Designing a nanobody against a YXWGXW repeat protein

The target was a YXWGXW repeat-containing protein from a Verrucomicrobiota bacterium, possibly a single domain of it: MLATLAASFFALTITPGRAQVFVRVAPPAPIVEPGPPRPPGPGYVWVAGHWHWNGYRWVWRHGHYVLRPRGRGEWVPAHYDRRPGGWVYVPGHWR

The starting binder was this nanobody: DVQLVESGGGLVQPGGSLRLSCAASESLSGLSAMAWYRQGPGEQRELVAVIDSGGRTGYADSVKGRFTISRDNAKNMVYLLMSNLRPEDTAVYYCNRYGAEPWGQGTQVTVSS

Here is the predicted structure of the unmutated complex.
Amino acid sequence: MLATLAASFFALTITPGRAQVFVRVAPPAPIVEPGPPRPPGPGYVWVAGHWHWNGYRWVWRHGHYVLRPRGRGEWVPAHYDRRPGGWVYVPGHWR
Amino acid sequence: DVQLVESGGGLVQPGGSLRLSCAASESLSGLSAMAWYRQGPGEQRELVAVIDSGGRTGYADSVKGRFTISRDNAKNMVYLLMSNLRPEDTAVYYCNRYGAEPWGQGTQVTVSS
């Protein structure tokens, strides 16, 4: 049964580094992937696997390394904050 | 910044149980997911268990059916109940937000006869 949820196009606006998306469909349960491989080199940060909202469904994004940008110190992992009527999805970003 | 302090480790015989605790300095109700990690002697650090803000959980295959992660948002606590412990569970256990680098001292669990 295809449930068309009222995730509006307004909720899919993503601003780099600060994007938040309201989603009425719960993210699925977390998946525990095997541990990260060795980093490609100094300065790489492991981005843990997570559920990503692609506009109409949750898709699993596998863990991977990203290079720390110059002048930024902290990776903030993707997360989901419960709200009345749904969830706020915050994609991973630097701060 | 959330401060996280692990406790509850110790020496236990194979087949035994322990409950690890993770005390947070701030309310956990606004945090997305919390996790336990472990690192054994000469081993890579591995993710053991995750619990999201809605209480849903995920486990590494090596601990499924033996470990239970839980959270008590009213007490700002995260727990890891470990049952049927094996020598390969020997490690320093760390609590942190899922995806963040571990930063605490951890708590040692040693499973030995």

Numbering runs sequentially along each chain, without an antibody scheme. The target site combined proline-rich loops, including P27 to P30, with strands bearing aromatic residues such as H50, W75 and Y80 and charged ones such as E74, D81 and R82. All structures and binding effects here were computed, and none was measured.

The first mutant, S53T/Y59V, altered CDR2, where S53 hydrogen-bonded to the backbone of target Y80 and Y59 grazed target V32. It was far inferior to the start by the score. No reliable complex emerged, so neither change could be singled out.

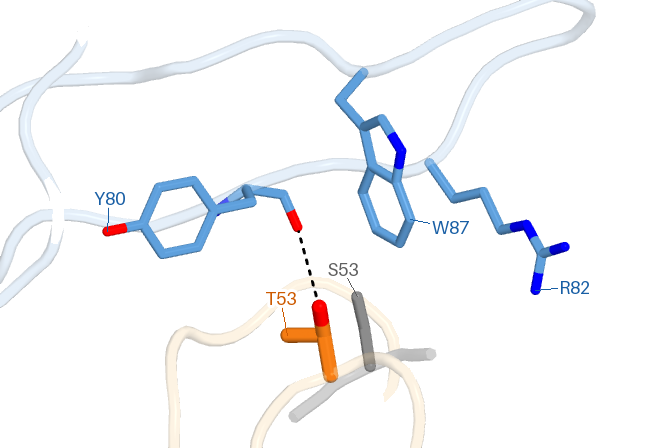
S53T is shown with the old side chain in gray, the new one in orange, and target Y80, R82 and W87 in blue. Here and below, any dashes link polar atoms that lie close in one sampled model; the discussion ignores those that don't recur across predictions.

V50G/G99L replaced CDR2's V50, which rested on target P30, and CDR3's G99, which brushed target W46, A48 and P77. The pair was predicted to diminish binding sharply. The binder's placement became uncertain, perhaps through lost packing on the proline or crowding by leucine.

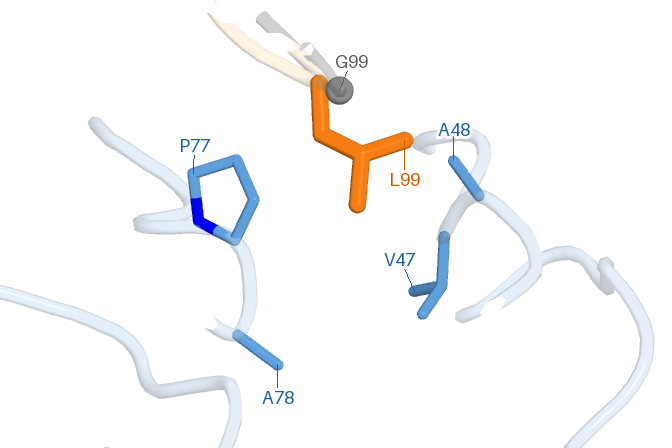
G99L is overlaid on the earlier pose, beside target V47, A48, P77 and A78.

In S32T/R97W, the CDR1 serine had lain against target H79 and Y80, and the CDR3 arginine had just reached target E74. This mutant was much less likely to bind, by the model. Without a dependable structure, the cause stayed open.

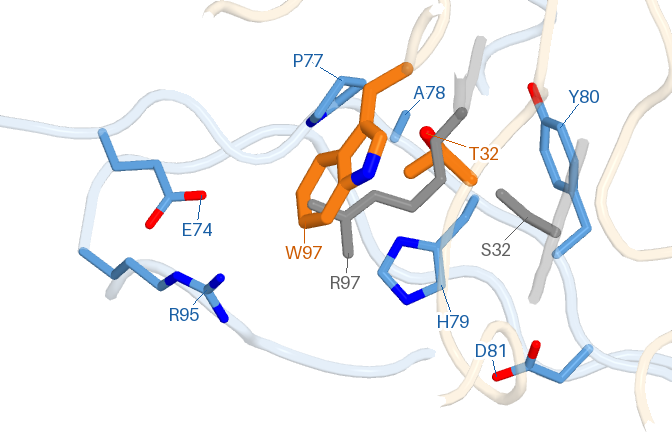
S32T and R97W appear with target residues including E74, H79, Y80 and D81.

T57M changed a CDR2 threonine in light contact with target A29 and P30. It was expected to be a weaker binder. The model could not place it securely, which such marginal contacts did not explain.

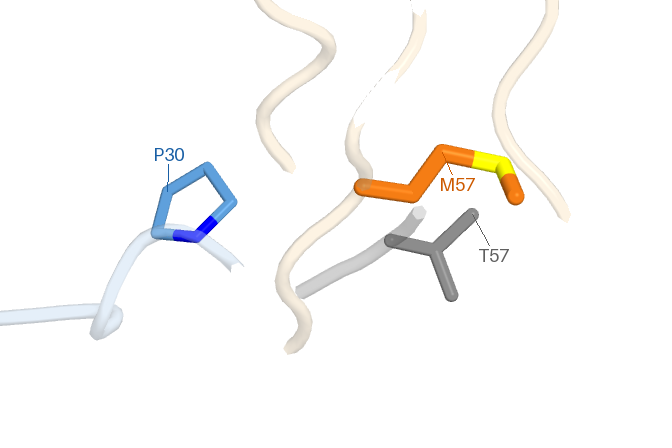
T57M is shown beside target P30.

L31M/Y98F changed CDR1's L31, which skimmed target D81, and CDR3's Y98, which lay against target A48 and G49 and hydrogen-bonded to the latter's backbone. It was superior by the score and became the current lead. M31 lightly touched target Y80 and D81, while F98 settled against target A48 and H50. Elsewhere, binder Q44 gained a hydrogen bond to target Y65, binder R56 gained one to the backbone of target P28, and binder A100 met target P77. Losing the hydroxyl may have let the ring seat better, though this pair alone could not separate the changes.

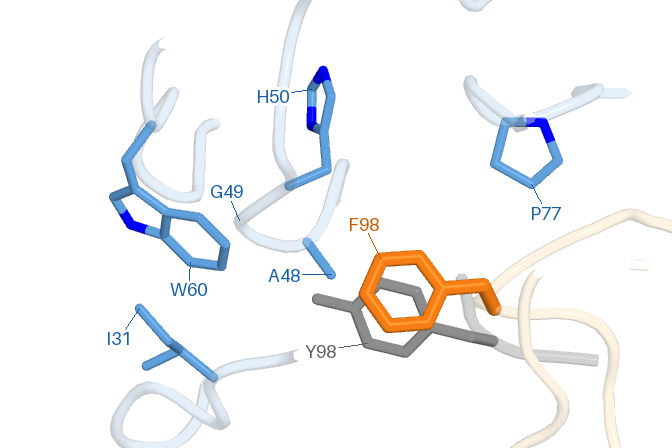
Y98F appears among target residues including A48, G49 and H50.

G30S/G58N gave side chains to two glycines, one in CDR1 at the edge of target Y80 to R82, the other in CDR2 grazing target P30 and V32. It was predicted to destabilize the complex greatly relative to the current lead. No clear binding mode remained; possibly one position needed glycine's small size or backbone freedom.

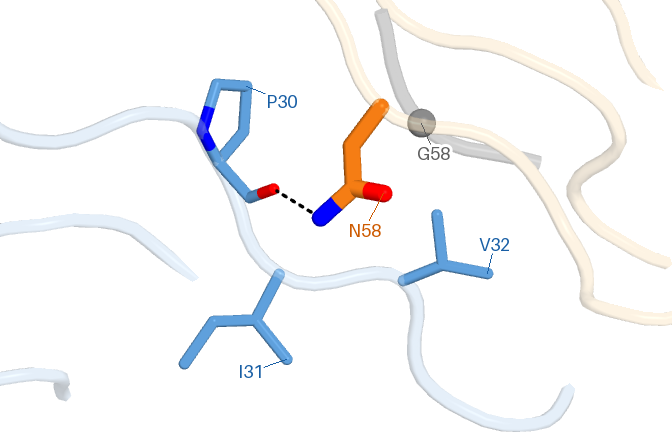
G58N is shown with target P30, I31 and V32.

G30S/R56T paired the same serine with a change at binder R56, which hydrogen-bonded to the backbone of target P27 and P28 and lay along P28 and A29. It was far inferior by the score. Its position was unresolved. Threonine was probably too short to reproduce arginine's contacts, although G30S may also have contributed.

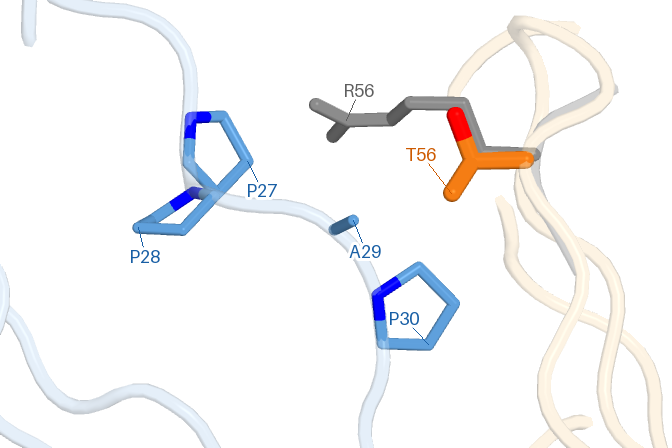
R56T is overlaid on the earlier pose, beside target P27 to P30.

T57E returned to the binder threonine that now brushed only target P30. The model rated it much less likely to bind. Glutamate kept that faint contact, but binder Q44 lost its hydrogen bond to target Y65. Since methionine also fared poorly, the short, branched threonine may have supported the shape of CDR2.

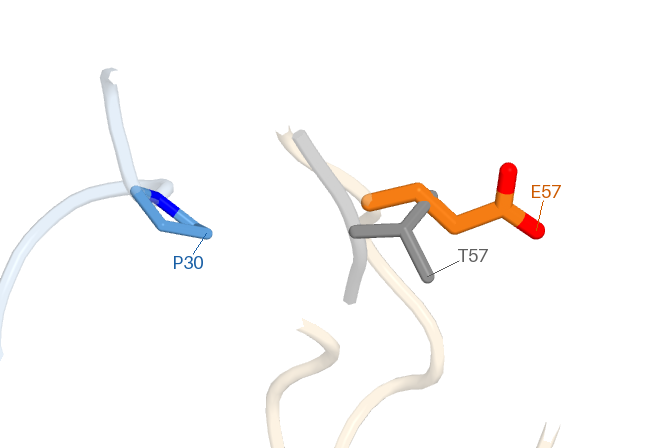
T57E is drawn next to target P30.

F98Y restored the hydroxyl to the binder ring lying against target A48 and H50. It was predicted to diminish binding greatly. Tyrosine kept target A48 and regained the bond to the G49 backbone, but left H50, and the binder shifted. Binder S53 gained a bond to the backbone of target Y80, while binder Q44 lost its bond to target Y65, and binder E101 lost its packing on target E74 and backbone pairing with W75. With M31 unchanged, this reversal isolated the value of phenylalanine. The hydroxyl's bond apparently came at the expense of the wider interface.

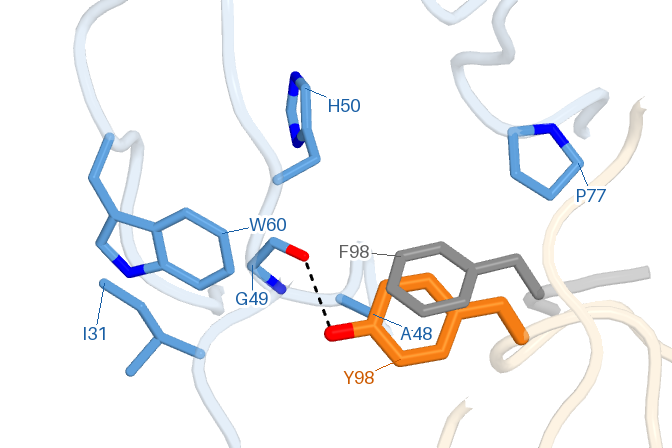
F98Y appears among target residues including A48, G49 and H50.

S32D/F98R put charges at binder S32, then lightly touching target H79 to D81, and at binder F98, on target A48 and H50. A much weaker binder was expected. No trustworthy arrangement was found, perhaps because partly burying either charge was costly.

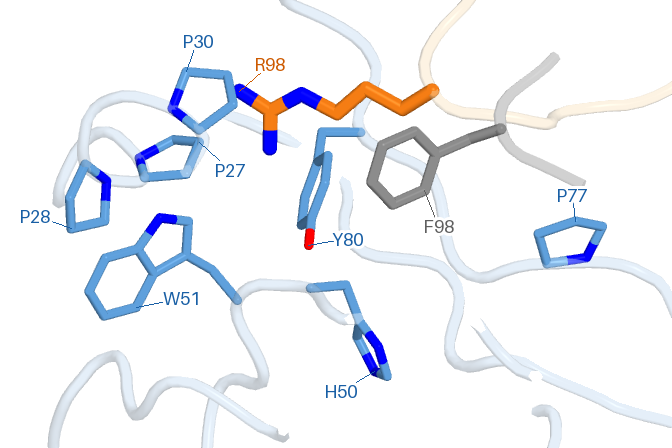
F98R is shown with target residues including P30, H50, W51 and Y80.

R56W/F98R replaced both the binder arginine along target P27 to A29 and the ring on target A48 and H50. By the score, it was far inferior. The docking was uncertain, plausibly because two well-matched contacts were disturbed together.

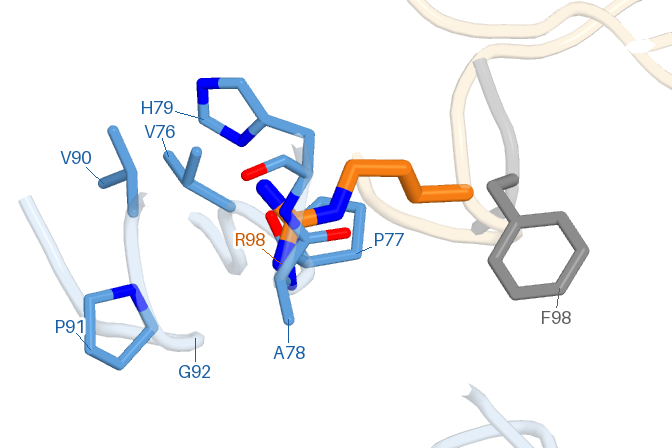
F98R is overlaid on the earlier pose, near target residues including P77, A78 and H79.

S32A/E101H changed the binder serine near target H79 to D81, along with CDR3's E101, which formed a salt bridge with target R68, lay against E74 and W75, and hydrogen-bonded to the W75 backbone. It was predicted to destabilize the complex severely. New contacts could not be assigned. Losing the negative charge was a plausible cause, but E101H was never tested alone.

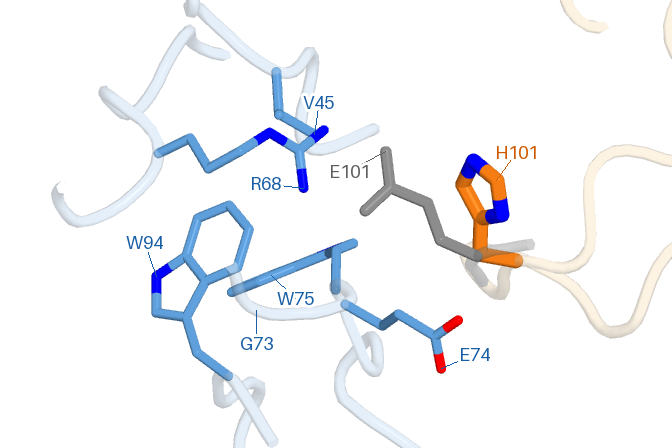
E101H is overlaid on the earlier pose, near target residues including R68, E74 and W75.

A33L enlarged a CDR1 alanine that had no consistent target contact. It was predicted to boost binding and joined the current lead. Leucine reached target Y80, probably filling space beside the ring with nonpolar surface. The gain came even though binder R97 now sat near the similarly charged target R95.

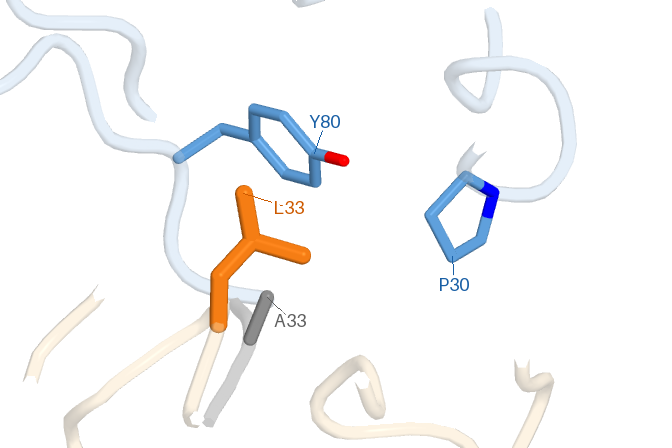
A33L is shown with target P30 and Y80.

Y59E/F98P altered binder Y59, at the fringe of target V32, and binder F98, on target A48 and H50. Binding was far less likely, by the model. No convincing complex formed. Proline removed the ring and may have distorted CDR3, though the glutamate's share was unknown.

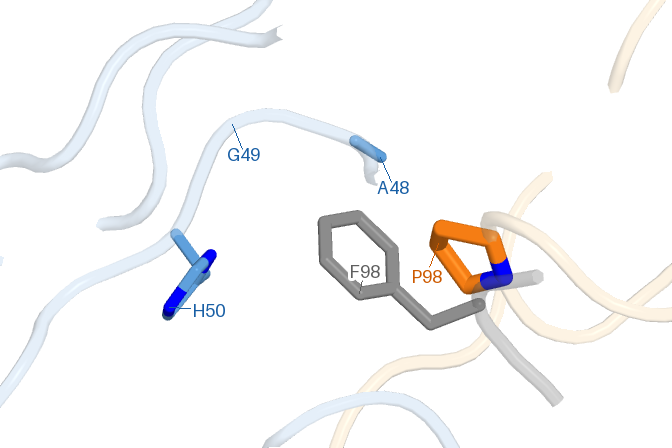
F98P appears beside target A48, G49 and H50.

G58L/P102A changed binder G58, close to target P30 and V32, and CDR3's P102, which grazed target E74. It was expected to be a far weaker binder. Its orientation was undetermined. Crowding at position 58 would fit both this result and the earlier asparagine, but neither change was isolated.

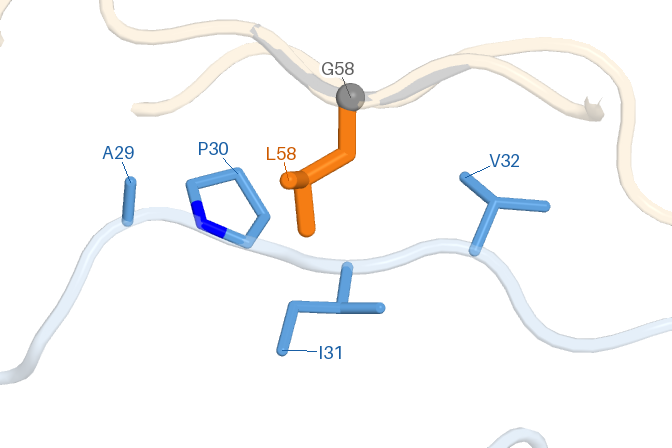
G58L is overlaid on the earlier pose, beside target A29 to V32.

G30Y/G54D replaced binder G30, which just reached target D81, and CDR2's G54, which had no lasting contact. Predicted to stabilize the complex, it became the current lead. Y30 made a backbone-to-backbone hydrogen bond with target R82, and D54 formed a salt bridge with the same arginine. Either interaction, or both, could have supplied the gain.

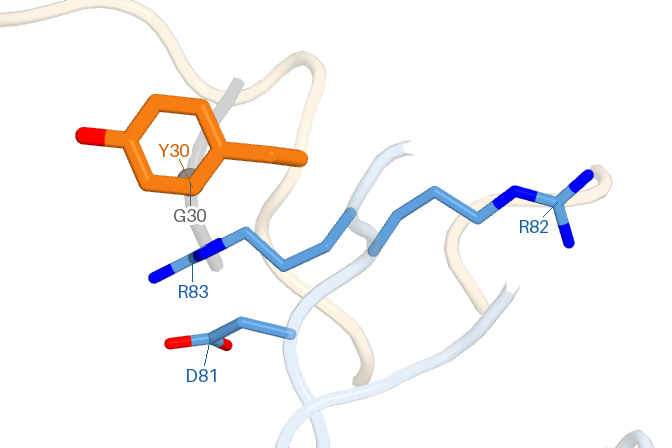
G30Y is shown with target D81, R82 and R83.

S32N/A100S changed binder S32, now resting on target Y80 and hydrogen-bonded to its backbone, and binder A100, on target P77. It was about level by the score and was not carried forward. Both new residues kept those contacts, which may explain the tolerance. Added hydrogen bonds from the backbones of binder N32 and E101, to target D81 and R95 respectively, brought no evident benefit.

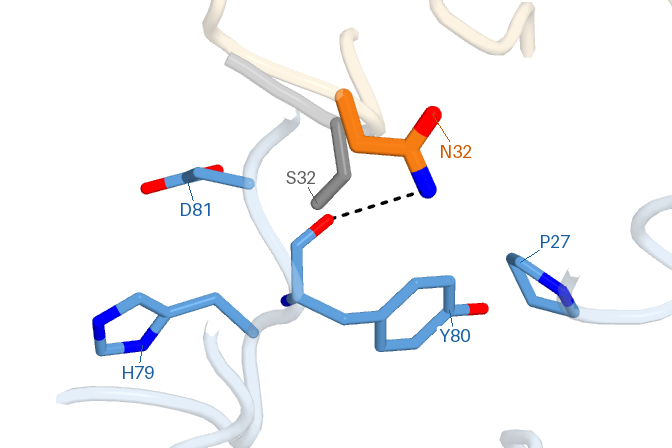
S32N appears with target P27, H79, Y80 and D81.

P102R replaced the binder proline that brushed target E74. It was predicted to diminish binding steeply. Arginine formed a salt bridge with E74, and binder E101 met target V45, but binder Q44, F98 and A100 lost their packing on target P36, H50 and P77, respectively. Proline's rigidity may have held CDR3 in a shape that supported those contacts.

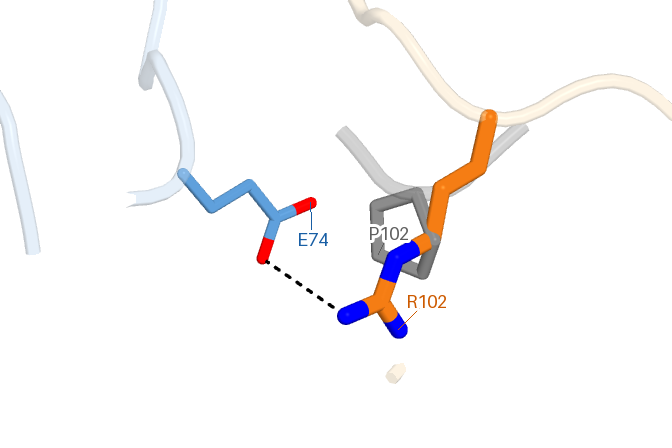
P102R is drawn beside target E74.

The best design, far superior to the start by the score and with a confidently modelled interface, carried G30Y/L31M/A33L/G54D/Y98F: DVQLVESGGGLVQPGGSLRLSCAASESLSYMSLMAWYRQGPGEQRELVAVIDSDGRTGYADSVKGRFTISRDNAKNMVYLLMSNLRPEDTAVYYCNRFGAEPWGQGTQVTVSS

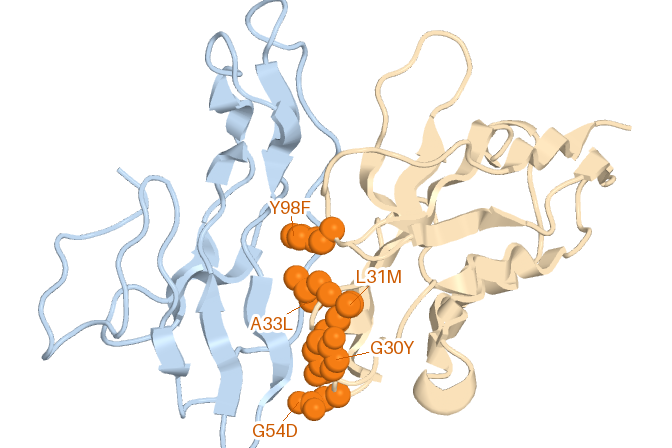
The whole final complex shows the target in pale blue and the binder in pale orange, with side chains that differ from the start as orange spheres.

For this target, the predictions favored nonpolar packing flanked by hydrogen bonds and matched charges. The clearest evidence supported phenylalanine at binder position 98, against target A48 and H50, and leucine at 33, against target Y80. Binder L47, V50 and A100 added packing on target V32, P30 and P77. Around them, binder R56 and Q44 used long polar side chains to reach the backbone of the proline-rich loops, while binder Y30, S32 and E101 bonded to the backbone of target R82, Y80 and W75. Binder D1, D54, R97 and E101 formed salt bridges with target R95, R82, D81 and R68, respectively, though their separate contributions were untested.

The predictions argued against tyrosine at binder position 98, methionine or glutamate at 57, and arginine at 102. Less directly, the paired changes argued for keeping binder V50, R56, G58 and E101. They did not favor a new hydrogen bond or salt bridge when it cost packing elsewhere in the interface.